# Substitutions in a minibinder designed against a Fur family regulator

## The starting design

The starting design was a helical minibinder of 83 residues, modelled with its second and third helices against a largely helical surface of the target, a Fur family transcriptional regulator (ferric uptake regulator) from Actinomycetes. All structures and binding effects described here were computed; none were measured.

Target sequence: MIEQPSTPAAPASSASSRSTPAPVRQRSTPQKAAVNRVLDELPDFVSAQDLFQLLRERGEKVSLATVYRTLQQQVEDGTVDMLTPDDGEARYRRCAVEEHHHHLVCRRCGSTVEILAPTVESWAAQTAAEHGYTSVEHTVEIYGLCPACSAESAASPDSAASDHA

Starting binder sequence: SFYSRMSRRERRRLQRILLEIAEALLERARRKAEETGDEEDEEEFEFFEKDYEKLKRLAREDPRRFFREMRILLEMLIDFLQN

In silico complex, binder last:
């Protein structure tokens, strides 16, 4: 029988809360992983608040601030696409690293059409090279109203006019 | 959008009220981060503070963006203070 010395002093020394919680393991790392797992499953653009609600529904213990920080960092890294409509919340989607897709997005309902623009790809690459830039990234997003939302907007022009009243 | 129906005077009054609420919540968040001494809480407080400073500039420059982003900040602060 191997006797381990009891540690009777450990539980009695809980005097300072600052000392006790000081061992910071990267607690945001599991939260970031959870955000990425859920984001990777979603086919359409999602707001940070909707993503947060989905995470909570799955029992993930994440802060809303971590959701926003994770998305913002990955937009900067180029692994998440972001759409910012005039009237709505920013929305995010996992970017396929191997594919550069341009999007035509309804700013009202989020309906998305993927478009391929090889000419834009060539122009961006050549323009950057002419100025000596390397490791170039670009995004092109076109915002408008899909046919259904456009028909609704035309039937209700007063909603735009009431913005002035 | 609710905010698009407001007069300029009503909009500025609402902006001031929201900024005062955000400042009060930020002060509570600062105290919580100091009391816990938790490095992650301090990082989150710094994130809120930077976001608040950006919002003060947006109040005049881009009112629609101000209201959108202010709602987000307030929700993050409330979430932080509840946990």
């Amino acid at each position: 029988m191997i006797e381990q010395p009891s540690t009777p002093a450990a539980p009695a020394s809980s005097a300072s809360s600052r000392s006790t919680p000081a061992p910071v393991r990267q607690r945001s790392t599991p939260q970031k992983a959870a955000v990425n797992r859920v984001l990777d499953e979603l086919p359409d653009f999602v707001s940070a608040q909707d993503l947060f609600q989905l995470l909570r529904e799955r029992g993930e213990k994440v802060s809303l601030a971590t959701v926003y920080r994770t998305l913002q960092q990955q937009v900067e890294d180029g692994t998440v696409d972001m759409l910012t409509p005039d009237d709505g919340e920013a929305r995010y989607r996992r970017c396929a690293v191997e594919e550069h897709h341009h999007h035509l997005v309804c700013r009202r309902c989020g309906s998305t059409v993927e478009i391929l623009a090889p000419t834009v790809e060539s122009w961006a690459a050549q323009t950057a090279a002419e100025h000596g830039y390397t490791s170039v990234e670009h995004t092109v997003e076109i915002y408008g109203l899909c046919p259904a939302c456009s028909a609704e907007s035309a039937a209700s022009p007063d909603s735009a006019a009431s913005d002035h009243a | 959008s609710f905010y698009s129906r407001m007069s300029r005077r009503e909009r500025r009054r609402l902006q001031r009220i929201l900024l005062e609420i955000a400042e009060a919540l930020l002060e509570r968040a600062r105290r919580k981060a100091e009391e816990t001494g938790d490095e992650e809480d301090e990082e989150e407080f710094e994130f809120f503070e930077k976001d608040y400073e950006k919002l003060k500039r947006l109040a005049r420059e881009d009112p629609r963006r101000f209201f959108r982003e202010m709602r987000i900040l307030l929700e993050m602060l409330i979430d932080f203070l509840q946990n």

On binder helix 2, Glu44 hydrogen-bonded to target Ser63, Phe47 lay against target Arg69, and Phe48 against target Ala65. Binder Glu40 and the nearby loop residue Asp38 formed salt bridges with target Arg27.

On binder helix 3, Ile72 touched target Tyr68, and Met76 spanned target Leu64, Ala65 and Tyr68. Around them, binder Arg71 paired with target Glu89, binder Glu75 hydrogen-bonded to target Gln49, and binder Asp79 to the backbone of target Leu64.

Each step modified the incumbent, the best design up to that point, and was compared with it. All substitutions were in the binder.

## Step 1: Phe47 to Val

After Phe47 to Val, the binder was predicted to bind about as before. The smaller side chain still reached target Arg69. The pose moved, pairing binder Asp51 with that arginine but separating binder Glu44 from target Ser63 and binder Arg71 from target Glu89. These changes may have offset one another. Phe47 was retained.

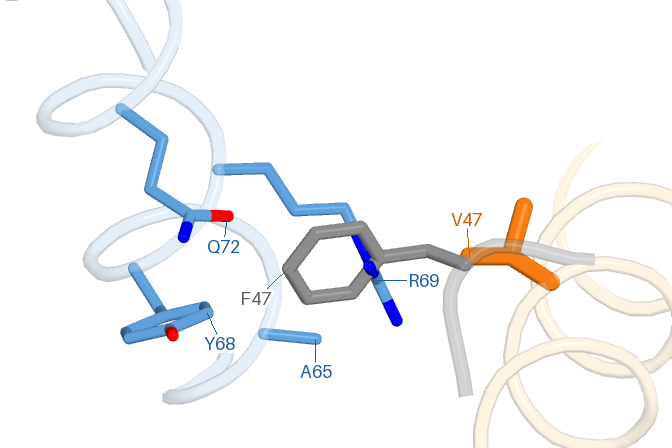
Phe47 to Val, with the old side chain in gray, the new one in orange, and target Ala65, Tyr68, Arg69 and Gln72 in blue. The close-ups each come from a single predicted structure, whose polar contacts are dashed; the text follows the consensus of the predictions, so the two can differ.

## Step 2: Phe48 to Met

The computed effect of Phe48 to Met was positive for binding. Methionine rested on target Ala65 as phenylalanine had, but helix 2 settled differently: binder Glu43 gained a salt bridge with target Arg69, binder Glu44 a hydrogen bond to target Thr66, and binder Phe47 contact with target Tyr68. Replacing a rigid ring with a flexible chain probably let these neighbors fit better. This variant became the incumbent.

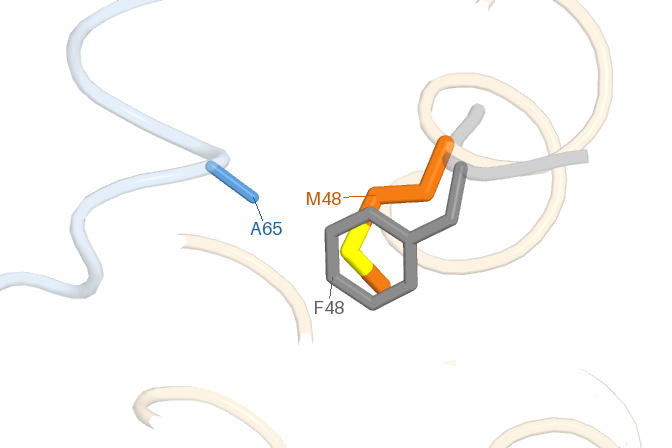
Phe48 to Met beside target Ala65.

## Step 3: Glu39 to Pro and Asp79 to Glu

Glu39 to Pro with Asp79 to Glu seemed to diminish predicted affinity. Position 39 had made no lasting contact, and proline only grazed target Arg27. Glu79 kept the hydrogen bond to the target Leu64 backbone but, in an altered pose, packed against target Phe52 and Ser63 instead of Leu64. The longer acid may have fitted less well, or proline may have disturbed helix 2. Neither was kept.

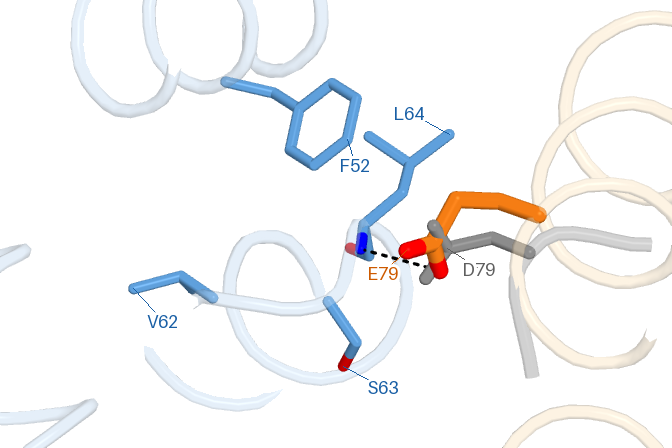
Asp79 to Glu near target Phe52, Val62, Ser63 and Leu64.

## Step 4: Asp79 to Tyr

Asp79 to Tyr gave what was expected to be a far worse binder. The ring lay against target Phe52 and Ser63, but the hydrogen bond to the target Leu64 backbone disappeared. The binder also moved, breaking the salt bridges from its Glu43 to target Arg69 and its Arg71 to target Glu89. A carboxylate is a good partner for a backbone NH, and aromatic packing apparently could not replace it. The incumbent stood.

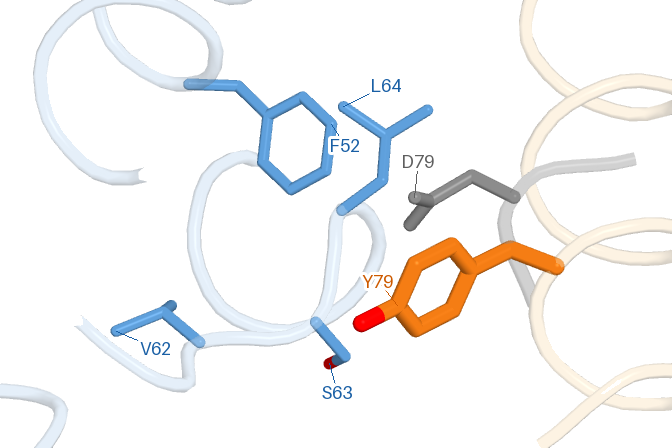
Asp79 to Tyr near target Phe52, Val62, Ser63 and Leu64.

## Step 5: Asp38 to Gln

After Asp38 to Gln, modelled binding stayed about the same. The loop residue gave up its salt bridge with target Arg27, and binder Arg71 parted from target Glu89 as the pose changed. Neither pair therefore appeared essential, as is common for salt bridges exposed to water. The substitution was not carried forward.

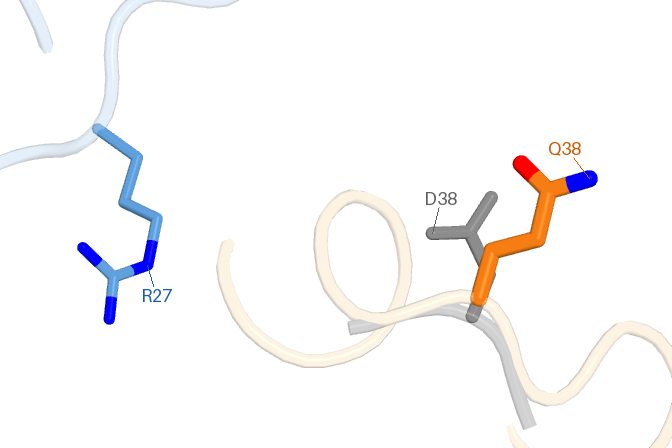
Asp38 to Gln with target Arg27.

## Step 6: Glu43 to Arg and Ile72 to Thr

Against the incumbent, Glu43 to Arg with Ile72 to Thr was computed to be negative for binding. Arg43 still touched target Arg69, but a like charge now stood in place of a salt bridge. Thr72 stayed on target Tyr68. The repositioned binder lost its Glu40 packing against target Arg27 and its Arg71 pairing with target Glu89. Charge reversal was a plausible cause, although it was not tested alone. Both substitutions were dropped.

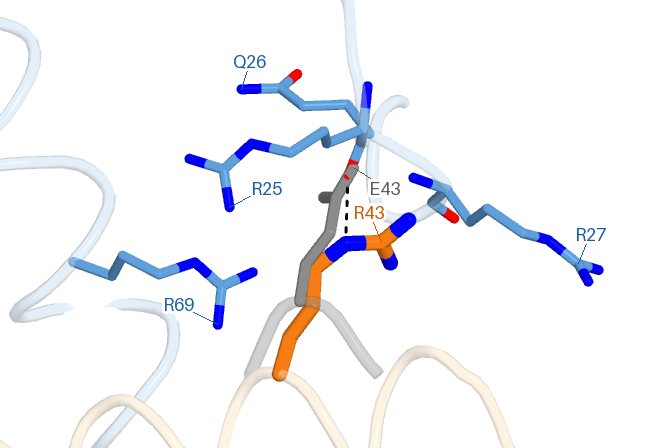
Glu43 to Arg among target Arg25, Gln26, Arg27 and Arg69.

## Step 7: Phe47 to Arg and Ile72 to Thr

Phe47 to Arg with Ile72 to Thr seemed to leave predicted affinity intact. Phe47 had covered target Tyr68, Arg69 and Gln72, whereas arginine met only the like-charged Arg69. Thr72 again touched target Tyr68.

In the new pose, binder Glu44 and Asp51 replaced binder Glu43 as partners of target Arg69, and Glu44 released target Ser63 and Thr66. The new salt bridges may have compensated for the losses. The result also suggested that Thr72 was tolerable, pointing toward Arg43 as the liability in step 6. The incumbent was unchanged.

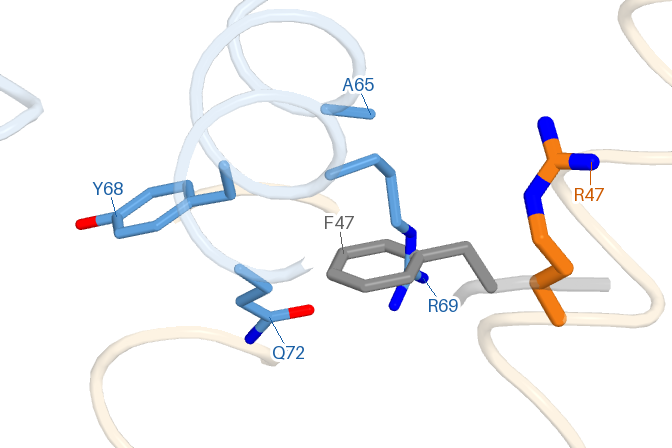
Phe47 to Arg facing target Ala65, Tyr68, Arg69 and Gln72.

## Step 8: Ile72 to Ala

Ile72 to Ala yielded a better binder by prediction. Alanine preserved the contact with target Tyr68 while the pose adjusted. No new contact explained the gain, but a methyl group may have left the tyrosine more room, and alanine generally favors helices. Ala72 joined Met48 in the incumbent.

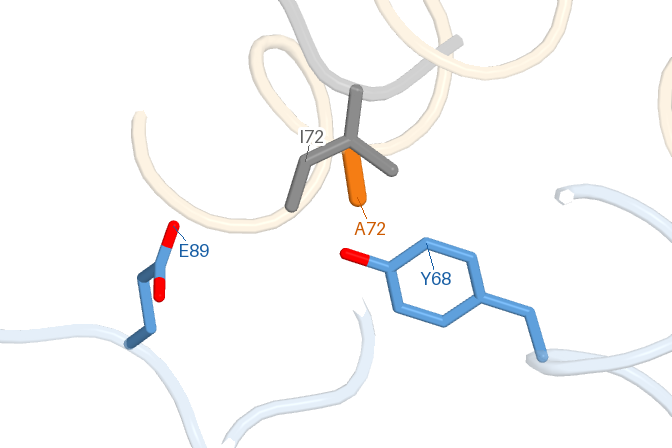
Ile72 to Ala beside target Tyr68 and Glu89.

## Step 9: Phe47 to Val and Glu75 to Lys

After Phe47 to Val and Glu75 to Lys, the binder was expected to bind far more loosely. Lys75 turned a like-charge approach to target Glu89 into a salt bridge, but abandoned the hydrogen bond and packing with target Gln49. Val47 kept target Arg69 while losing Tyr68 and Gln72.

As the pose moved, binder Glu43, Glu44 and Met48 lost their respective interactions with target Arg69, Thr66 and Ala65. Val47 had been neutral in step 1, which implicated Lys75, although Phe47 had since broadened its contacts and may have mattered more. Neither substitution was retained.

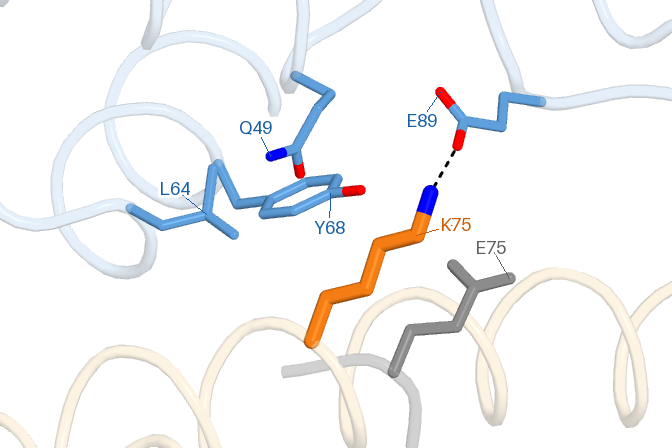
Glu75 to Lys among target Gln49, Leu64, Tyr68 and Glu89.

## Step 10: Arg13 to Glu and Glu44 to Asp

The computed outcome of Arg13 to Glu with Glu44 to Asp was positive for binding. Asp44 kept the hydrogen bonds to target Ser63 and Thr66 and the packing against Ala65, and added a salt bridge with target Arg69. The shorter acid seemed well placed to serve the hydroxyls and the arginine together.

Position 13, on binder helix 1, had no persistent target contact in either form. Asp44 was thus the likelier contributor, though a longer-range charge effect from Glu13 could not be excluded. Both entered the incumbent.

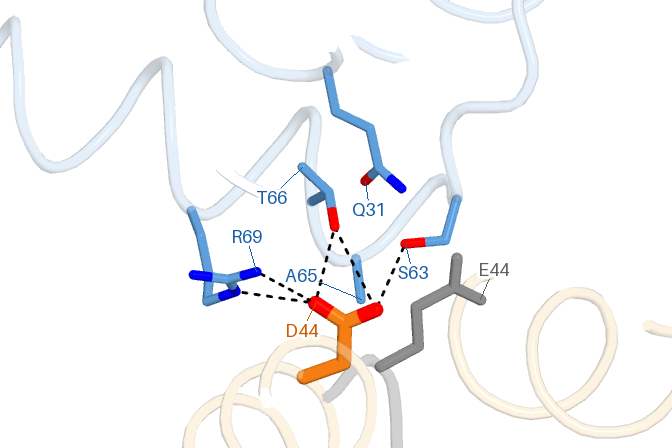
Glu44 to Asp among target Gln31, Ser63, Ala65, Thr66 and Arg69.

## Step 11: Ala72 to Val and Met76 to Val

Ala72 to Val with Met76 to Val appeared to lower modelled affinity. Val72 still met target Tyr68, and Val76 still met target Leu64, Ala65 and Tyr68. However, binder Met48 came away from target Ala65, and binder Asp79 lost a contact it had been making with target Phe52. Valine branches near the backbone and is a poorer helix former than either residue it replaced, so one or both substitutions may have changed how helix 3 fitted. Both were set aside.

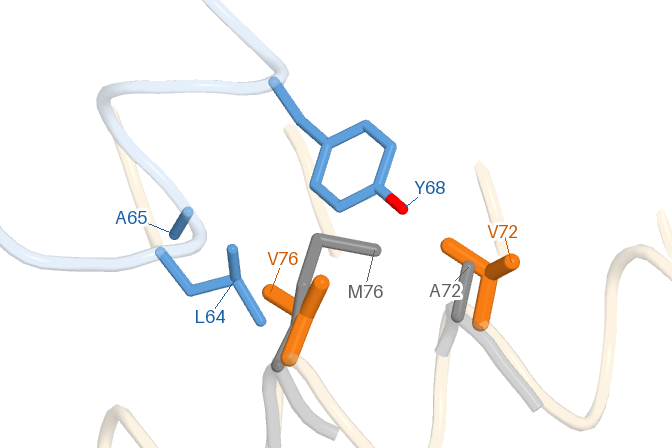
Met76 to Val and Ala72 to Val against target Leu64, Ala65 and Tyr68.

## Step 12: Phe47 to Tyr and Glu75 to Asp

Phe47 to Tyr with Glu75 to Asp was predicted to be a roughly neutral change. Tyr47 held target Tyr68 and Arg69 but no longer reached Gln72. Asp75 lost its packing against target Gln49 while preserving the hydrogen bond. These conservative replacements apparently kept the chemistry that mattered, and the incumbent remained in place.

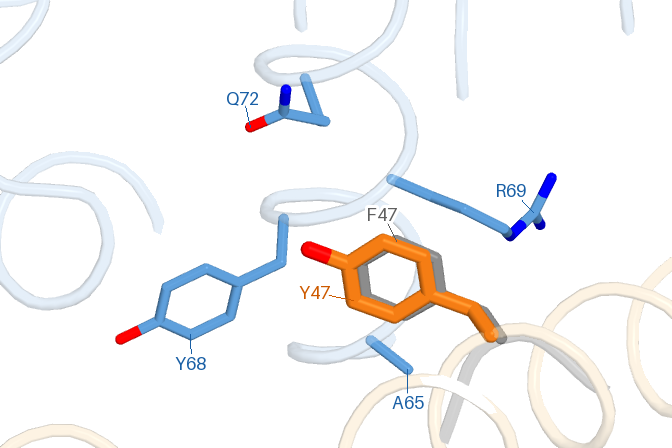
Phe47 to Tyr facing target Ala65, Tyr68, Arg69 and Gln72.

## Step 13: Asp44 to Lys and Met76 to Tyr

After Asp44 to Lys and Met76 to Tyr, predicted binding was far weaker. The variant could not be placed reliably on the target, so its contacts were unknown. Lysine put a positive charge where an acid had engaged target Ser63, Thr66 and Arg69, and tyrosine may have been too bulky for the target patch of Leu64, Ala65 and Tyr68. Either could have been responsible, and neither was kept.

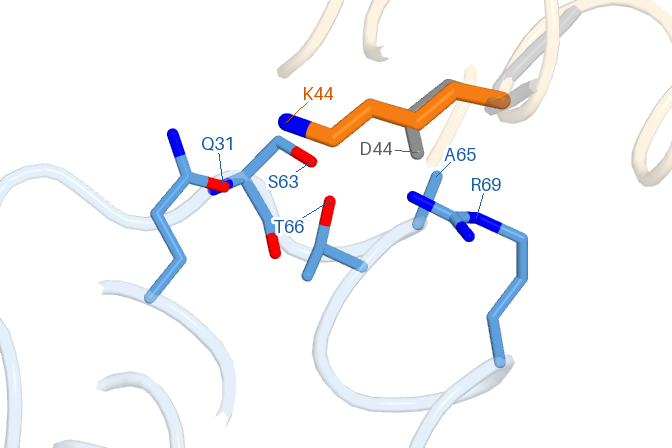
Asp44 to Lys, with the variant overlaid on the incumbent's pose, near target Gln31, Ser63, Ala65, Thr66 and Arg69.

## Step 14: Asp44 to Phe and Phe47 to Trp

Asp44 to Phe with Phe47 to Trp was computed to be strongly negative for binding. Again, no dependable bound arrangement emerged. Phenylalanine could not reproduce the polar interactions of Asp44, and enlarging side chains a helical turn apart may have crowded target Tyr68 and Arg69. Loss of Asp44 was common to this step and the previous one, which suggested its importance without isolating it. The incumbent stood.

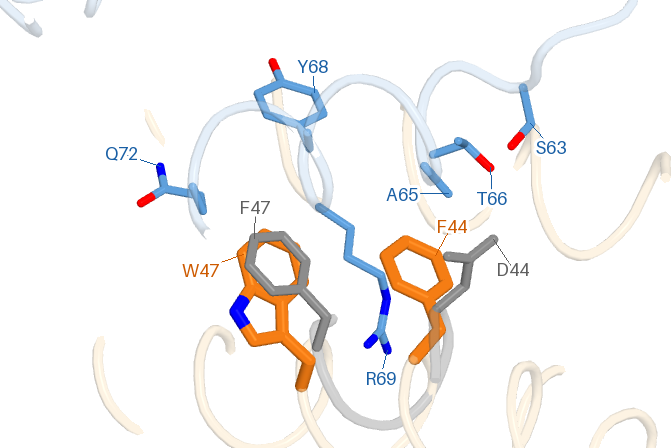
Phe47 to Trp and Asp44 to Phe with target Ser63, Ala65, Thr66, Tyr68, Arg69 and Gln72.

## Step 15: Met48 to Ile

Met48 to Ile seemed to reduce predicted affinity. Both side chains touched target Ala65, so the contacts did not explain the difference. Since methionine had also outperformed phenylalanine, the position probably suited a flexible, unbranched chain. Met48 was retained.

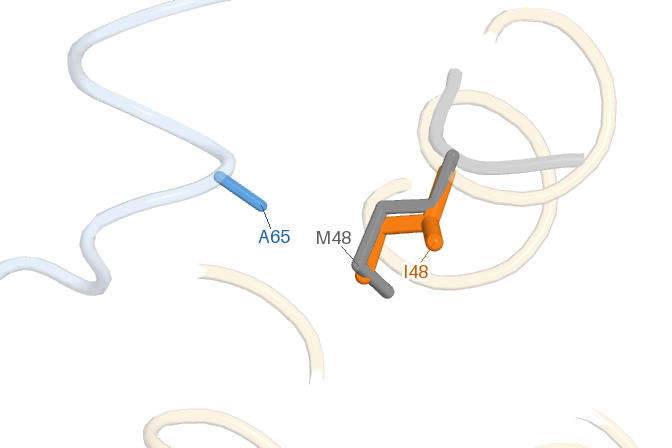
Met48 to Ile beside target Ala65.

## The final design

The best design overall came from step 10 and carried Arg13 to Glu, Glu44 to Asp, Phe48 to Met and Ile72 to Ala. It was predicted to bind far better than the starting design, and its interface was modelled with confidence.

Final binder sequence: SFYSRMSRRERRELQRILLEIAEALLERARRKAEETGDEEDEEDFEFMEKDYEKLKRLAREDPRRFFREMRALLEMLIDFLQN

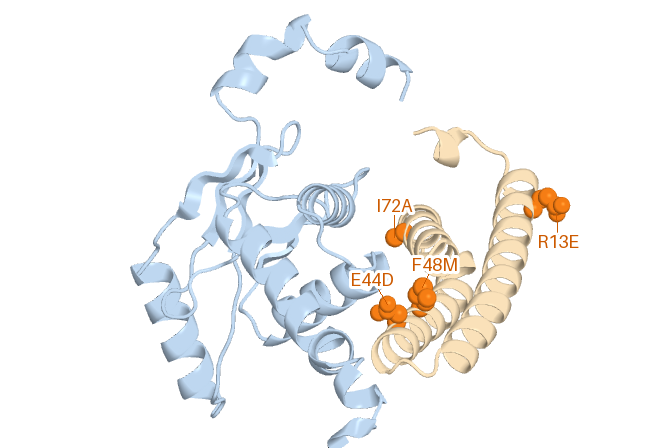
The whole final complex, with the target in pale blue, the binder in pale orange, and side chains that differ from the start as orange spheres.

## What the target wanted from a binder

On binder helix 2, the predictions favored acids around target Arg69, supplied by Glu40, Glu43 and Asp44, the last also hydrogen-bonding to target Ser63 and Thr66. They favored a flexible methionine at binder position 48 over target Ala65. An aromatic ring at position 47 covered target Tyr68 and Arg69, although this position tolerated some variety.

On binder helix 3, the favored arrangement was a small Ala72 against target Tyr68, with Met76 across target Leu64, Ala65 and Tyr68. Beside these lay an acid at position 75, Glu or Asp, for target Gln49, and a short acid at position 79 for the target Leu64 backbone. The salt bridges from binder Asp38 and Arg71 appeared dispensable.

The predictions argued directly against Tyr at binder position 79 and Phe or Ile at 48. With less certainty, because the substitutions came in pairs, they argued against positive charges at 43, 44 and 75, aromatic rings at 44 and 76, Trp at 47, valines at 72 and 76, and Pro39 combined with Glu79.